Engineer: The target is an XRE-family HTH domain transcriptional regulator from Paenibacillaceae.

Its sequence is: MSLGKRLRQLRRQRKWSQEQVARQIGVTRSAYSHYEINSRQPVYDTICKLSVLFEVSIDYLINPDIEDVEPVKTKILLQLWQAMDEVDKDHTLNMMAHVVKQSTAEEY

The starting minibinder is: SNEGLTRAERKAKLILDIISIIGDIIQLIIEFIQLAFKYIEGLAQGISEEEKKKLQEQLKMYIQSIGDQIEEFINLLIEYRENFL

The two are predicted to dock like this:
Amino acid sequence: MSLGKRLRQLRRQRKWSQEQVARQIGVTRSAYSHYEINSRQPVYDTICKLSVLFEVSIDYLINPDIEDVEPVKTKILLQLWQAMDEVDKDHTLNMMAHVVKQSTAEEY
Amino acid sequence: SNEGLTRAERKAKLILDIISIIGDIIQLIIEFIQLAFKYIEGLAQGISEEEKKKLQEQLKMYIQSIGDQIEEFINLLIEYRENFL
Repeated sequence: MSLGKRLRQLRRQRKWSQEQVARQIGVTRSAYSHYEINSRQPVYDTICKLSVLFEVSIDYLINPDIEDVEPVKTKILLQLWQAMDEVDKDHTLNMMAHVVKQSTAEEY
Repeated sequence: SNEGLTRAERKAKLILDIISIIGDIIQLIIEFIQLAFKYIEGLAQGISEEEKKKLQEQLKMYIQSIGDQIEEFINLLIEYRENFL
């Protein structure tokens, strides 16, 4: 997914106008609208401001191969992790590593 | 809305925003038409399916952006009516 598509999706999910986003990151509405259609690329400083504004990683914004991380599932995993003692944490990591090794054909 | 601006200053800023967004919409329409002609010419010359798909996606993105700008334009007109008419 392109940078422009991700920006549009993130903005529309929050029901924000292009003007509202542009104002927050210190660019014109015209410049921001061109970021959303990939006709103009934001400079790194602007990408950083977008990352902060939308609460996503810079890598998520610029890497077309990264899929959305499910925020609800991530929060649940962190809550479960914090509830475990160290023995259970170690056991869980071993089980997760075993599952990953079985799922990938390239691993030995 | 605006940091300490007078009513007259807010009105002038809103008018300038309306003029600016009209210009932006016109520019996007021109760019869309230019891309559409490039796409039609490419079809006549036998472009690859990969390039055809890329051009179709770009055309879709322009349509979506024009729609978003029209929404903002309408909202600016409503603001002008409610606050200055």

Analyst: All structures and binding outcomes here are computed predictions, not measurements.

Engineer: What does E57L/Q69V do to binding?

Analyst: It is predicted to weaken binding. Both edits replace polar side chains on the binder's second helix with hydrophobic ones. Neither design has a reliable placement on the target, so contacts cannot explain the drop. The starting design remains the reference, the best so far and the one we edit.

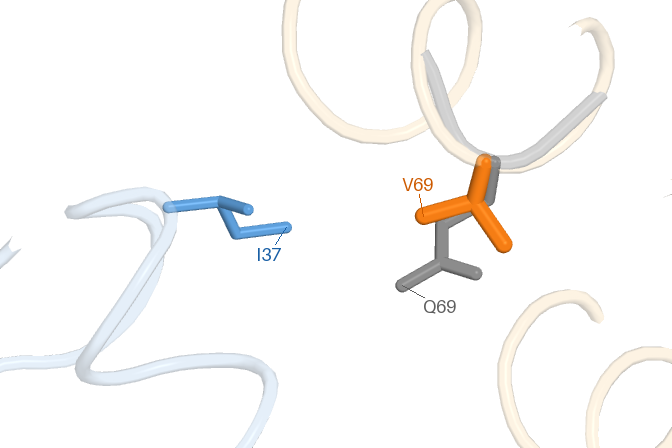
Binder edit Q69V is shown with target I37, with the old side chain gray, the new one orange and the target residue blue. Each close-up shows one of several predicted models, with close polar atoms joined by dashes; some don't hold up in repeat predictions, and the text doesn't count them.

Engineer: Would T6S/A12E be considered an affinity-maturing change?

Analyst: No, predicted affinity erodes. The binder loses a methyl group at loop position 6 and gains a negative charge in its first helix. Its position on the target stays uncertain, and neither edit is kept.

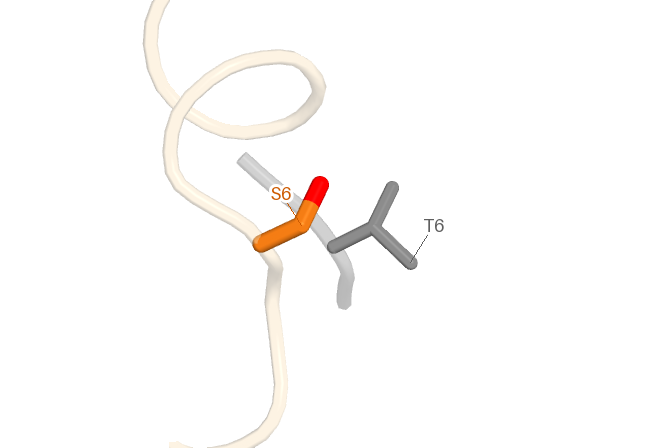
Binder edit T6S is shown, with no target residue near enough to draw.

Engineer: Would Y62F/E72V make the binder better?

Analyst: Probably not; it looks worse in the prediction. The second helix gives up a hydroxyl and an acid, and takes on valine, which is generally a poor helix former. Without a dependable complex, I cannot say which matters.

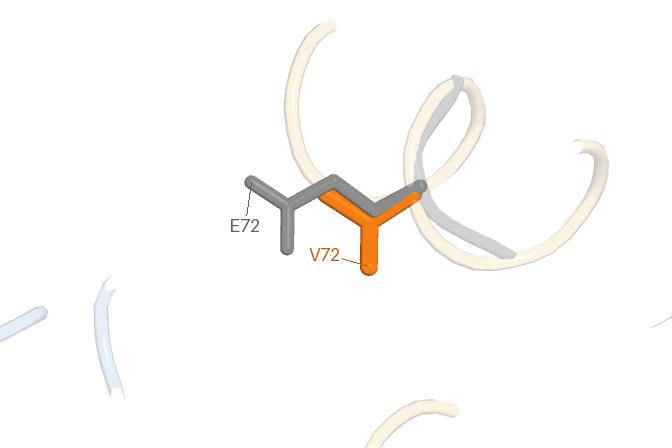
Binder edit E72V appears with no target residue in drawing range.

Engineer: What does E31Q/Q64E do to binding?

Analyst: Nothing notable; predicted binding holds steady. The binder loses an acid on the first helix and gains one on the second, leaving its net charge unchanged. There are no trustworthy contacts before or after, and the reference stays.

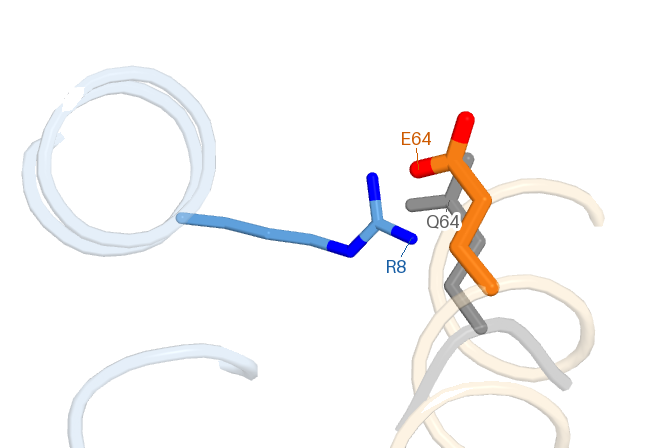
Binder edit Q64E is shown with target R8.

Engineer: Would D68E/E71D mature affinity?

Analyst: No, computed affinity falls. Both second-helix positions stay acidic, with the side chain growing by a carbon at 68 and shrinking by one at 71. Reach or helix preference could matter, but the docking is too uncertain to tell.

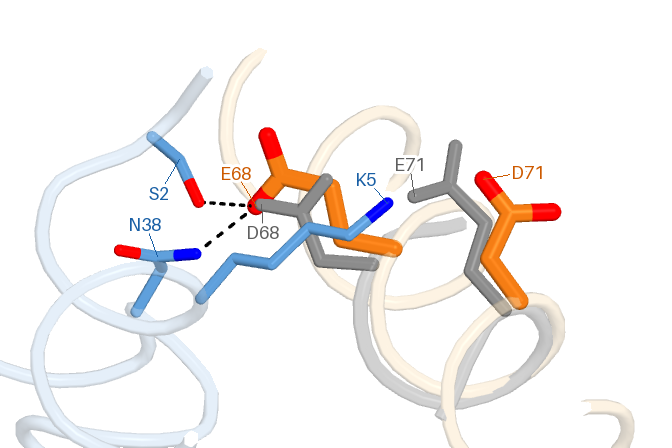
Binder edits D68E/E71D are shown with target S2, K5 and N38.

Engineer: Would M61L/E72P make the binder better?

Analyst: Probably not; it is predicted to be worse. Leucine keeps binder position 61 hydrophobic, while proline removes a backbone hydrogen-bond donor and may distort the second helix. That is an inference from general chemistry, since the edits come together and neither design docks convincingly.

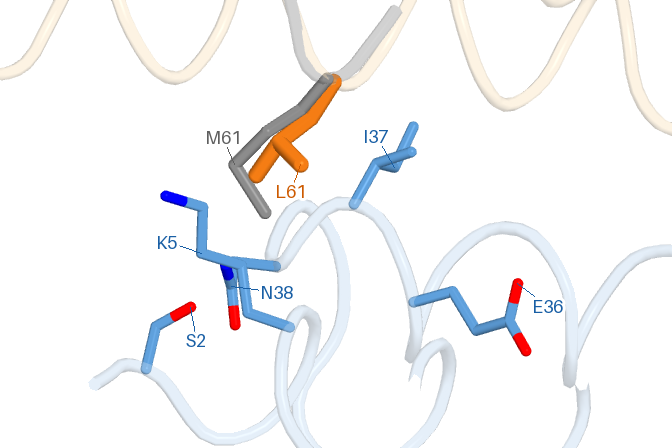
Binder edit M61L is shown with target S2, K5, E36, I37 and N38.

Engineer: How does D24Q/Y62W affect binding?

Analyst: It weakens modelled binding. An acid on the binder's first helix becomes neutral, and an aromatic side chain on the second grows larger. No credible interface emerges to account for the result.

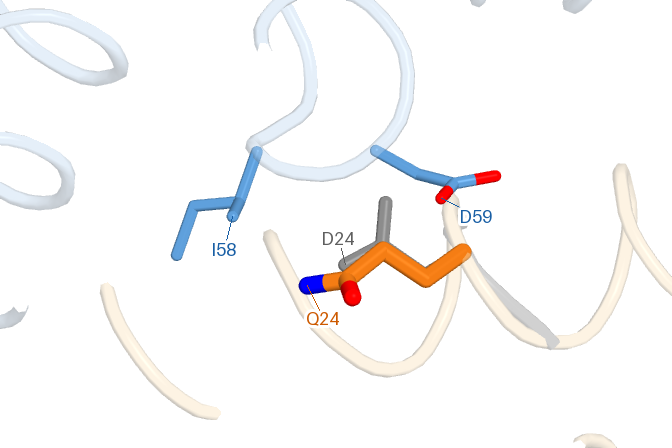
Binder edit D24Q is shown with target I58 and D59.

Engineer: Would K53E count as affinity-maturing?

Analyst: No, it is expected to erode affinity. This charge reversal on the binder's second helix comes alone, so the loss belongs to it, although I cannot tie it to a target contact.

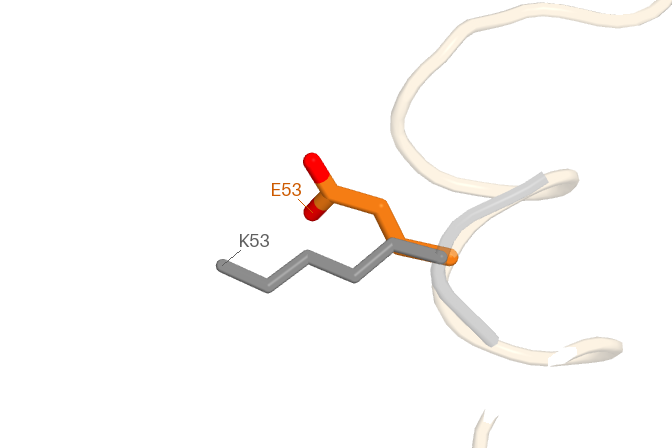
Binder edit K53E is shown, with no target residue close enough to include.

Engineer: Would L28N/D68A improve the binder?

Analyst: Probably not; the prediction is worse. A hydrophobic side chain on the first helix turns polar, and an acid on the second shrinks to a methyl group. How the chains meet is unresolved, and so is the cause.

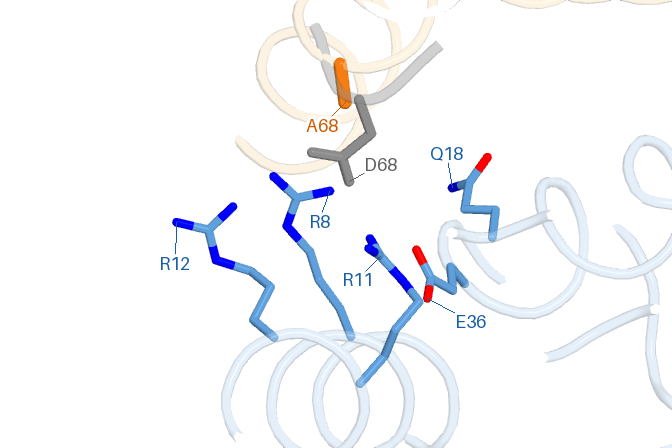
Binder edit D68A is shown with target R8, R11, R12, Q18 and E36.

Engineer: What does E57K/E72R do to binding?

Analyst: It is predicted to weaken binding. Two acids on the binder's second helix become bases. The target may disfavor positive charge there, but no reliable contacts back that up. The starting design is still the reference.

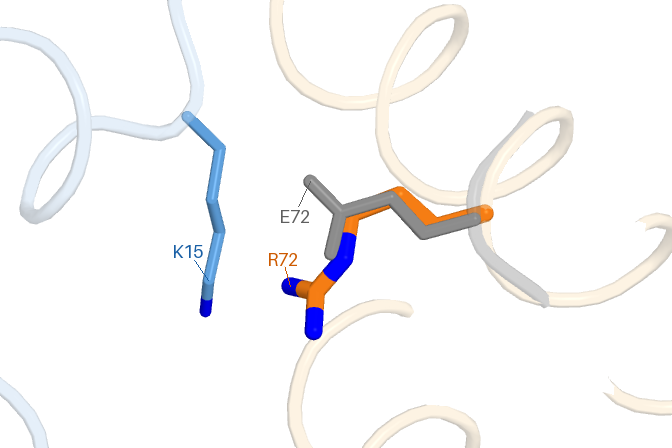
Binder edit E72R is shown with target K15.

Engineer: Would D17Q/S20A be considered an affinity-maturing change?

Analyst: Yes, predicted affinity rises by a large margin, and this mutant becomes the reference. The binder now takes a well-defined position on the target. Yet its edited first-helix residues make only glancing contact, Q17 with target R23 and R29, and A20 with target R29.

Such light contacts do not explain so large a gain. Glutamine and alanine generally favor helices more than aspartate and serine do, which might help, but neither edit can take the credit alone.

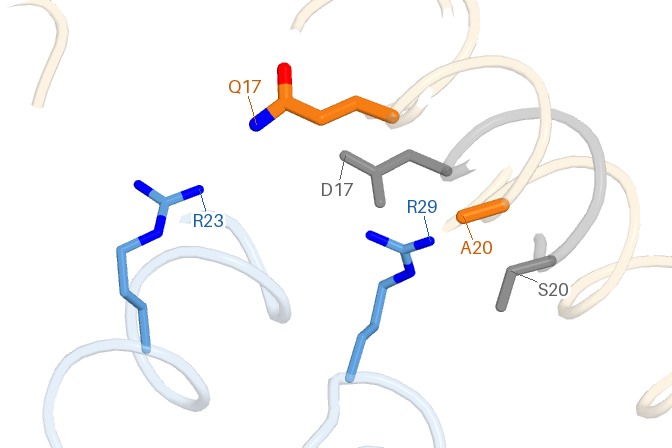
Binder edits D17Q/S20A are shown with target R23 and R29.

Engineer: Would I21V/Y62F make the binder better?

Analyst: Probably not; it looks far worse in the prediction. In the reference, binder I21 rests against target R29, and binder Y62 against target I37. The edits remove only a methyl group and a hydroxyl, yet the mutant no longer docks reliably. The fit at one or both sites may be sensitive to small changes, and neither edit is kept.

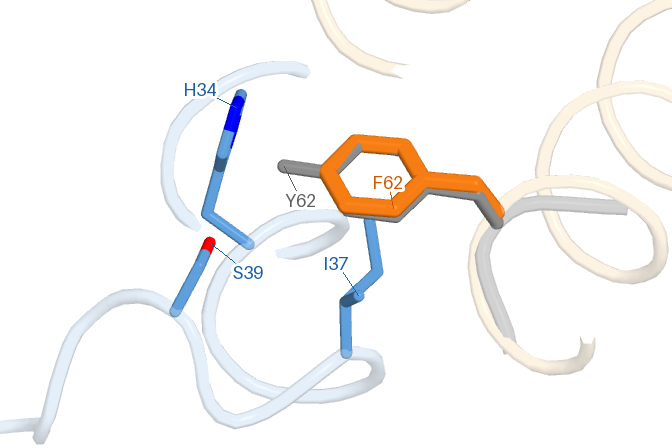
Binder edit Y62F is shown with target H34, I37 and S39.

Engineer: What does A20S/S65N do to binding?

Analyst: It strengthens predicted binding, and both edits enter the reference. Binder position 20 returns to serine and goes from grazing target R29 to making a backbone hydrogen bond with it. On the second helix, binder S65 hydrogen-bonds to target Q18 and lies against target I37. The longer asparagine keeps those contacts and adds hydrogen bonds to the side chain and backbone of target S33.

Elsewhere, binder D24 settles against target R29 and binder Q69 hydrogen-bonds to it, though binder K13 comes near the similarly charged target R23. The richer polar network plausibly outweighs that repulsion, but each edit's share is unknown.

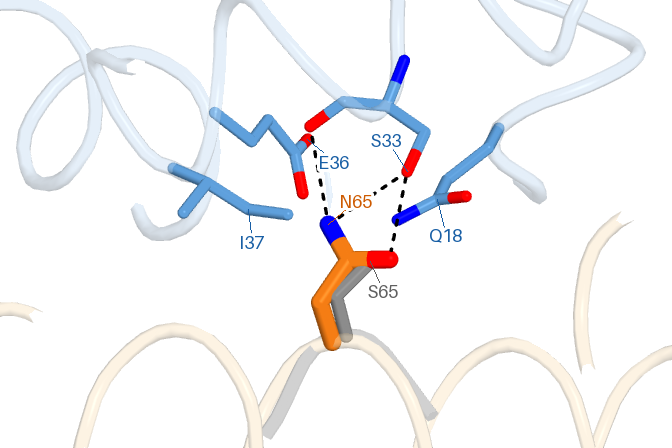
Binder edit S65N is shown with target Q18, S33, E36 and I37.

Engineer: Would I21A/E72M mature affinity?

Analyst: No, computed affinity drops sharply. Binder I21 leans on target R29, while binder E72 sits against target S17 and Q18 and hydrogen-bonds to the Q18 backbone. Alanine offers less packing surface, and methionine is a poor substitute for a carboxylate as a hydrogen-bond acceptor. Either could explain why the mutant loses its defined placement.

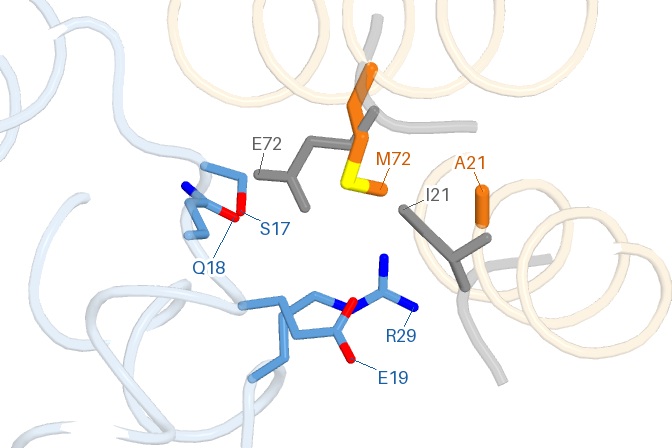
Binder edits I21A/E72M are shown with target S17, Q18, E19 and R29.

Engineer: Would I21D make the binder better?

Analyst: Probably not; predicted binding looks unchanged, so the reference keeps I21. The edit trades packing against target R29 for a salt bridge to it. Binder E72 also gains a salt bridge to that arginine, binder M61 meets target N38, and binder K13 no longer crowds target R23.

In exchange, binder N65 loses a hydrogen bond to target S33, and binder Q69 goes from hydrogen-bonding with target R29 to simply resting against it. The gains and losses appear to cancel, so position 21 need not be hydrophobic.

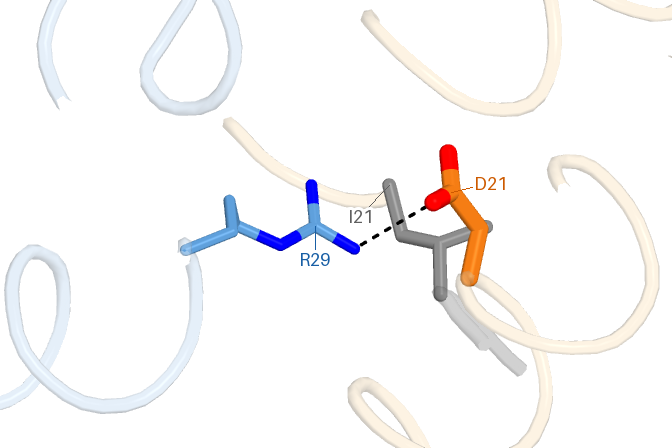
Binder edit I21D is shown with target R29.

Engineer: What does Q17Y/D68T do to binding?

Analyst: It greatly weakens predicted binding, and the docking becomes uncertain. Binder Q17 only brushes target E19 and R23, but binder D68 forms salt bridges with target R8, R11 and R12, despite the nearby negative charge of target E36. Neutral threonine cannot replace those bridges. That is a likely cause, though the bulky tyrosine may also contribute.

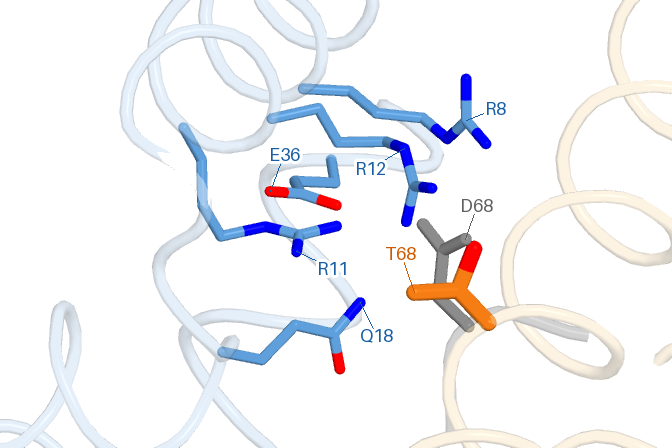
Binder edit D68T is shown with target R8, R11, R12, Q18 and E36.

Engineer: Would E57S/D68M count as affinity-maturing?

Analyst: No, it is expected to erode affinity severely, with no dependable complex left. The edits remove the acid at binder 57 that pairs with target K5 and the acid at binder 68 that pairs with the target's arginine cluster. This suggests the basic patch needs negative partners, although neither loss is seen in isolation.

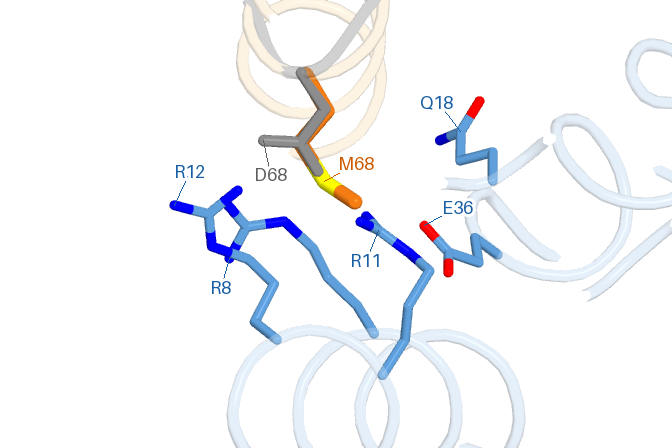
Binder edit D68M is shown with target R8, R11, R12, Q18 and E36.

Engineer: Would I21H/E72P improve the binder?

Analyst: Probably not; it is predicted to be far worse and has no settled position on the target. Histidine may fit against target R29 less well than isoleucine does. Proline cannot reproduce binder E72's hydrogen bond to the target Q18 backbone, and it may bend the helix too. These effects cannot be separated here.

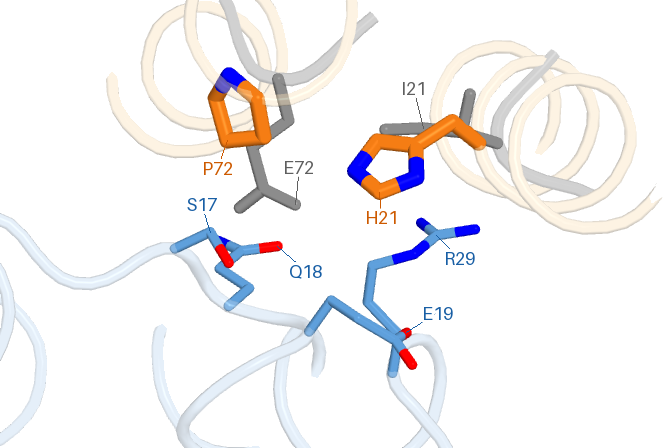
Binder edits I21H/E72P are shown with target S17, Q18, E19 and R29.

Engineer: What does Q64E alone do to binding?

Analyst: It strengthens predicted binding, and this mutant becomes the reference. Binder Q64 already lies against target R8. Glutamate, nearly the same shape, keeps that packing and adds a salt bridge, which probably explains the gain. The flat result for E31Q/Q64E may reflect an offsetting cost of E31Q, or a starting design with no settled interface to build on.

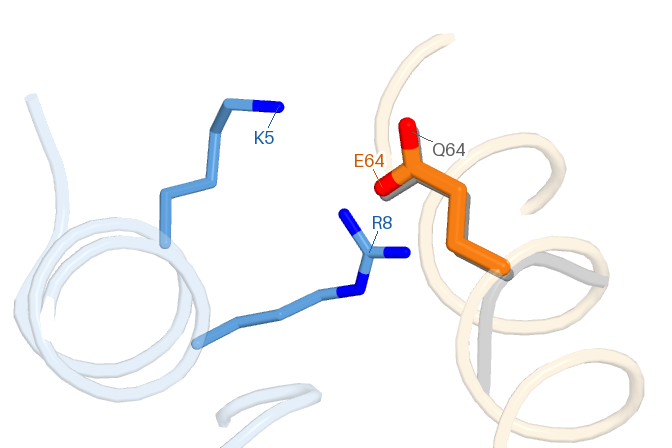
Binder edit Q64E is shown with target K5 and R8.

Engineer: Which design is best overall?

Analyst: The one carrying D17Q/Q64E/S65N, with position 20 back at its original serine. It is predicted to bind far better than the start, through a confidently modelled interface.

Its sequence is: SNEGLTRAERKAKLILQIISIIGDIIQLIIEFIQLAFKYIEGLAQGISEEEKKKLQEQLKMYIENIGDQIEEFINLLIEYRENFL

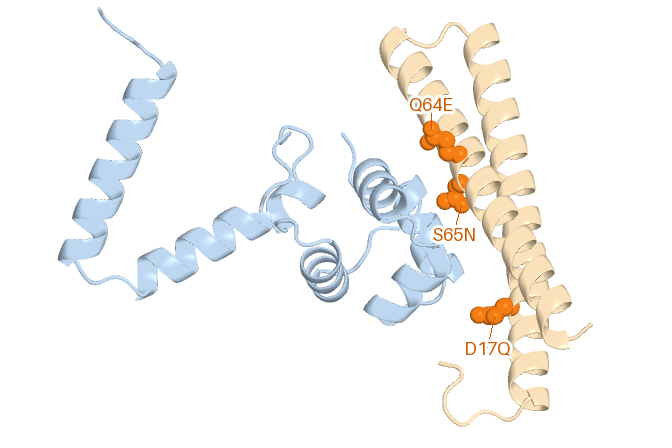
The final complex is shown with the target pale blue, the binder pale orange and the side chains that differ from the start as orange spheres.

Engineer: What does this target want from a binder?

Analyst: The predictions favor acids along the binder's second helix, facing the target's basic patch. Binder E57 pairs with target K5, binder E64 with target R8, binder D68 with target R8, R11 and R12, and binder E71 with target R12. The evidence is cleanest for E64, whose gain comes from a single edit.

Beside those charges, they favor hydrophobic packing and polar side chains long enough to hydrogen-bond. Binder M61, Y62 and N65 surround target I37. The amides of binder N65 and Q69 bond to target S33, and binder E72 reaches the backbone of target Q18.

On the first helix, binder E31 hydrogen-bonds to target H34, while binder I21 and D24 meet target R29 through packing and a salt bridge. Aspartate serves about as well as isoleucine at 21. Binder Q17 is worth keeping because it arrives with the large gain, though its role is unexplained.

The predictions argue against removing the acids at binder 57, 68 and 72, putting proline in the second helix, replacing Y62 with phenylalanine or tryptophan, or using valine, alanine or histidine at 21. Those warnings all come from paired edits, so the cost of each one alone remains uncertain.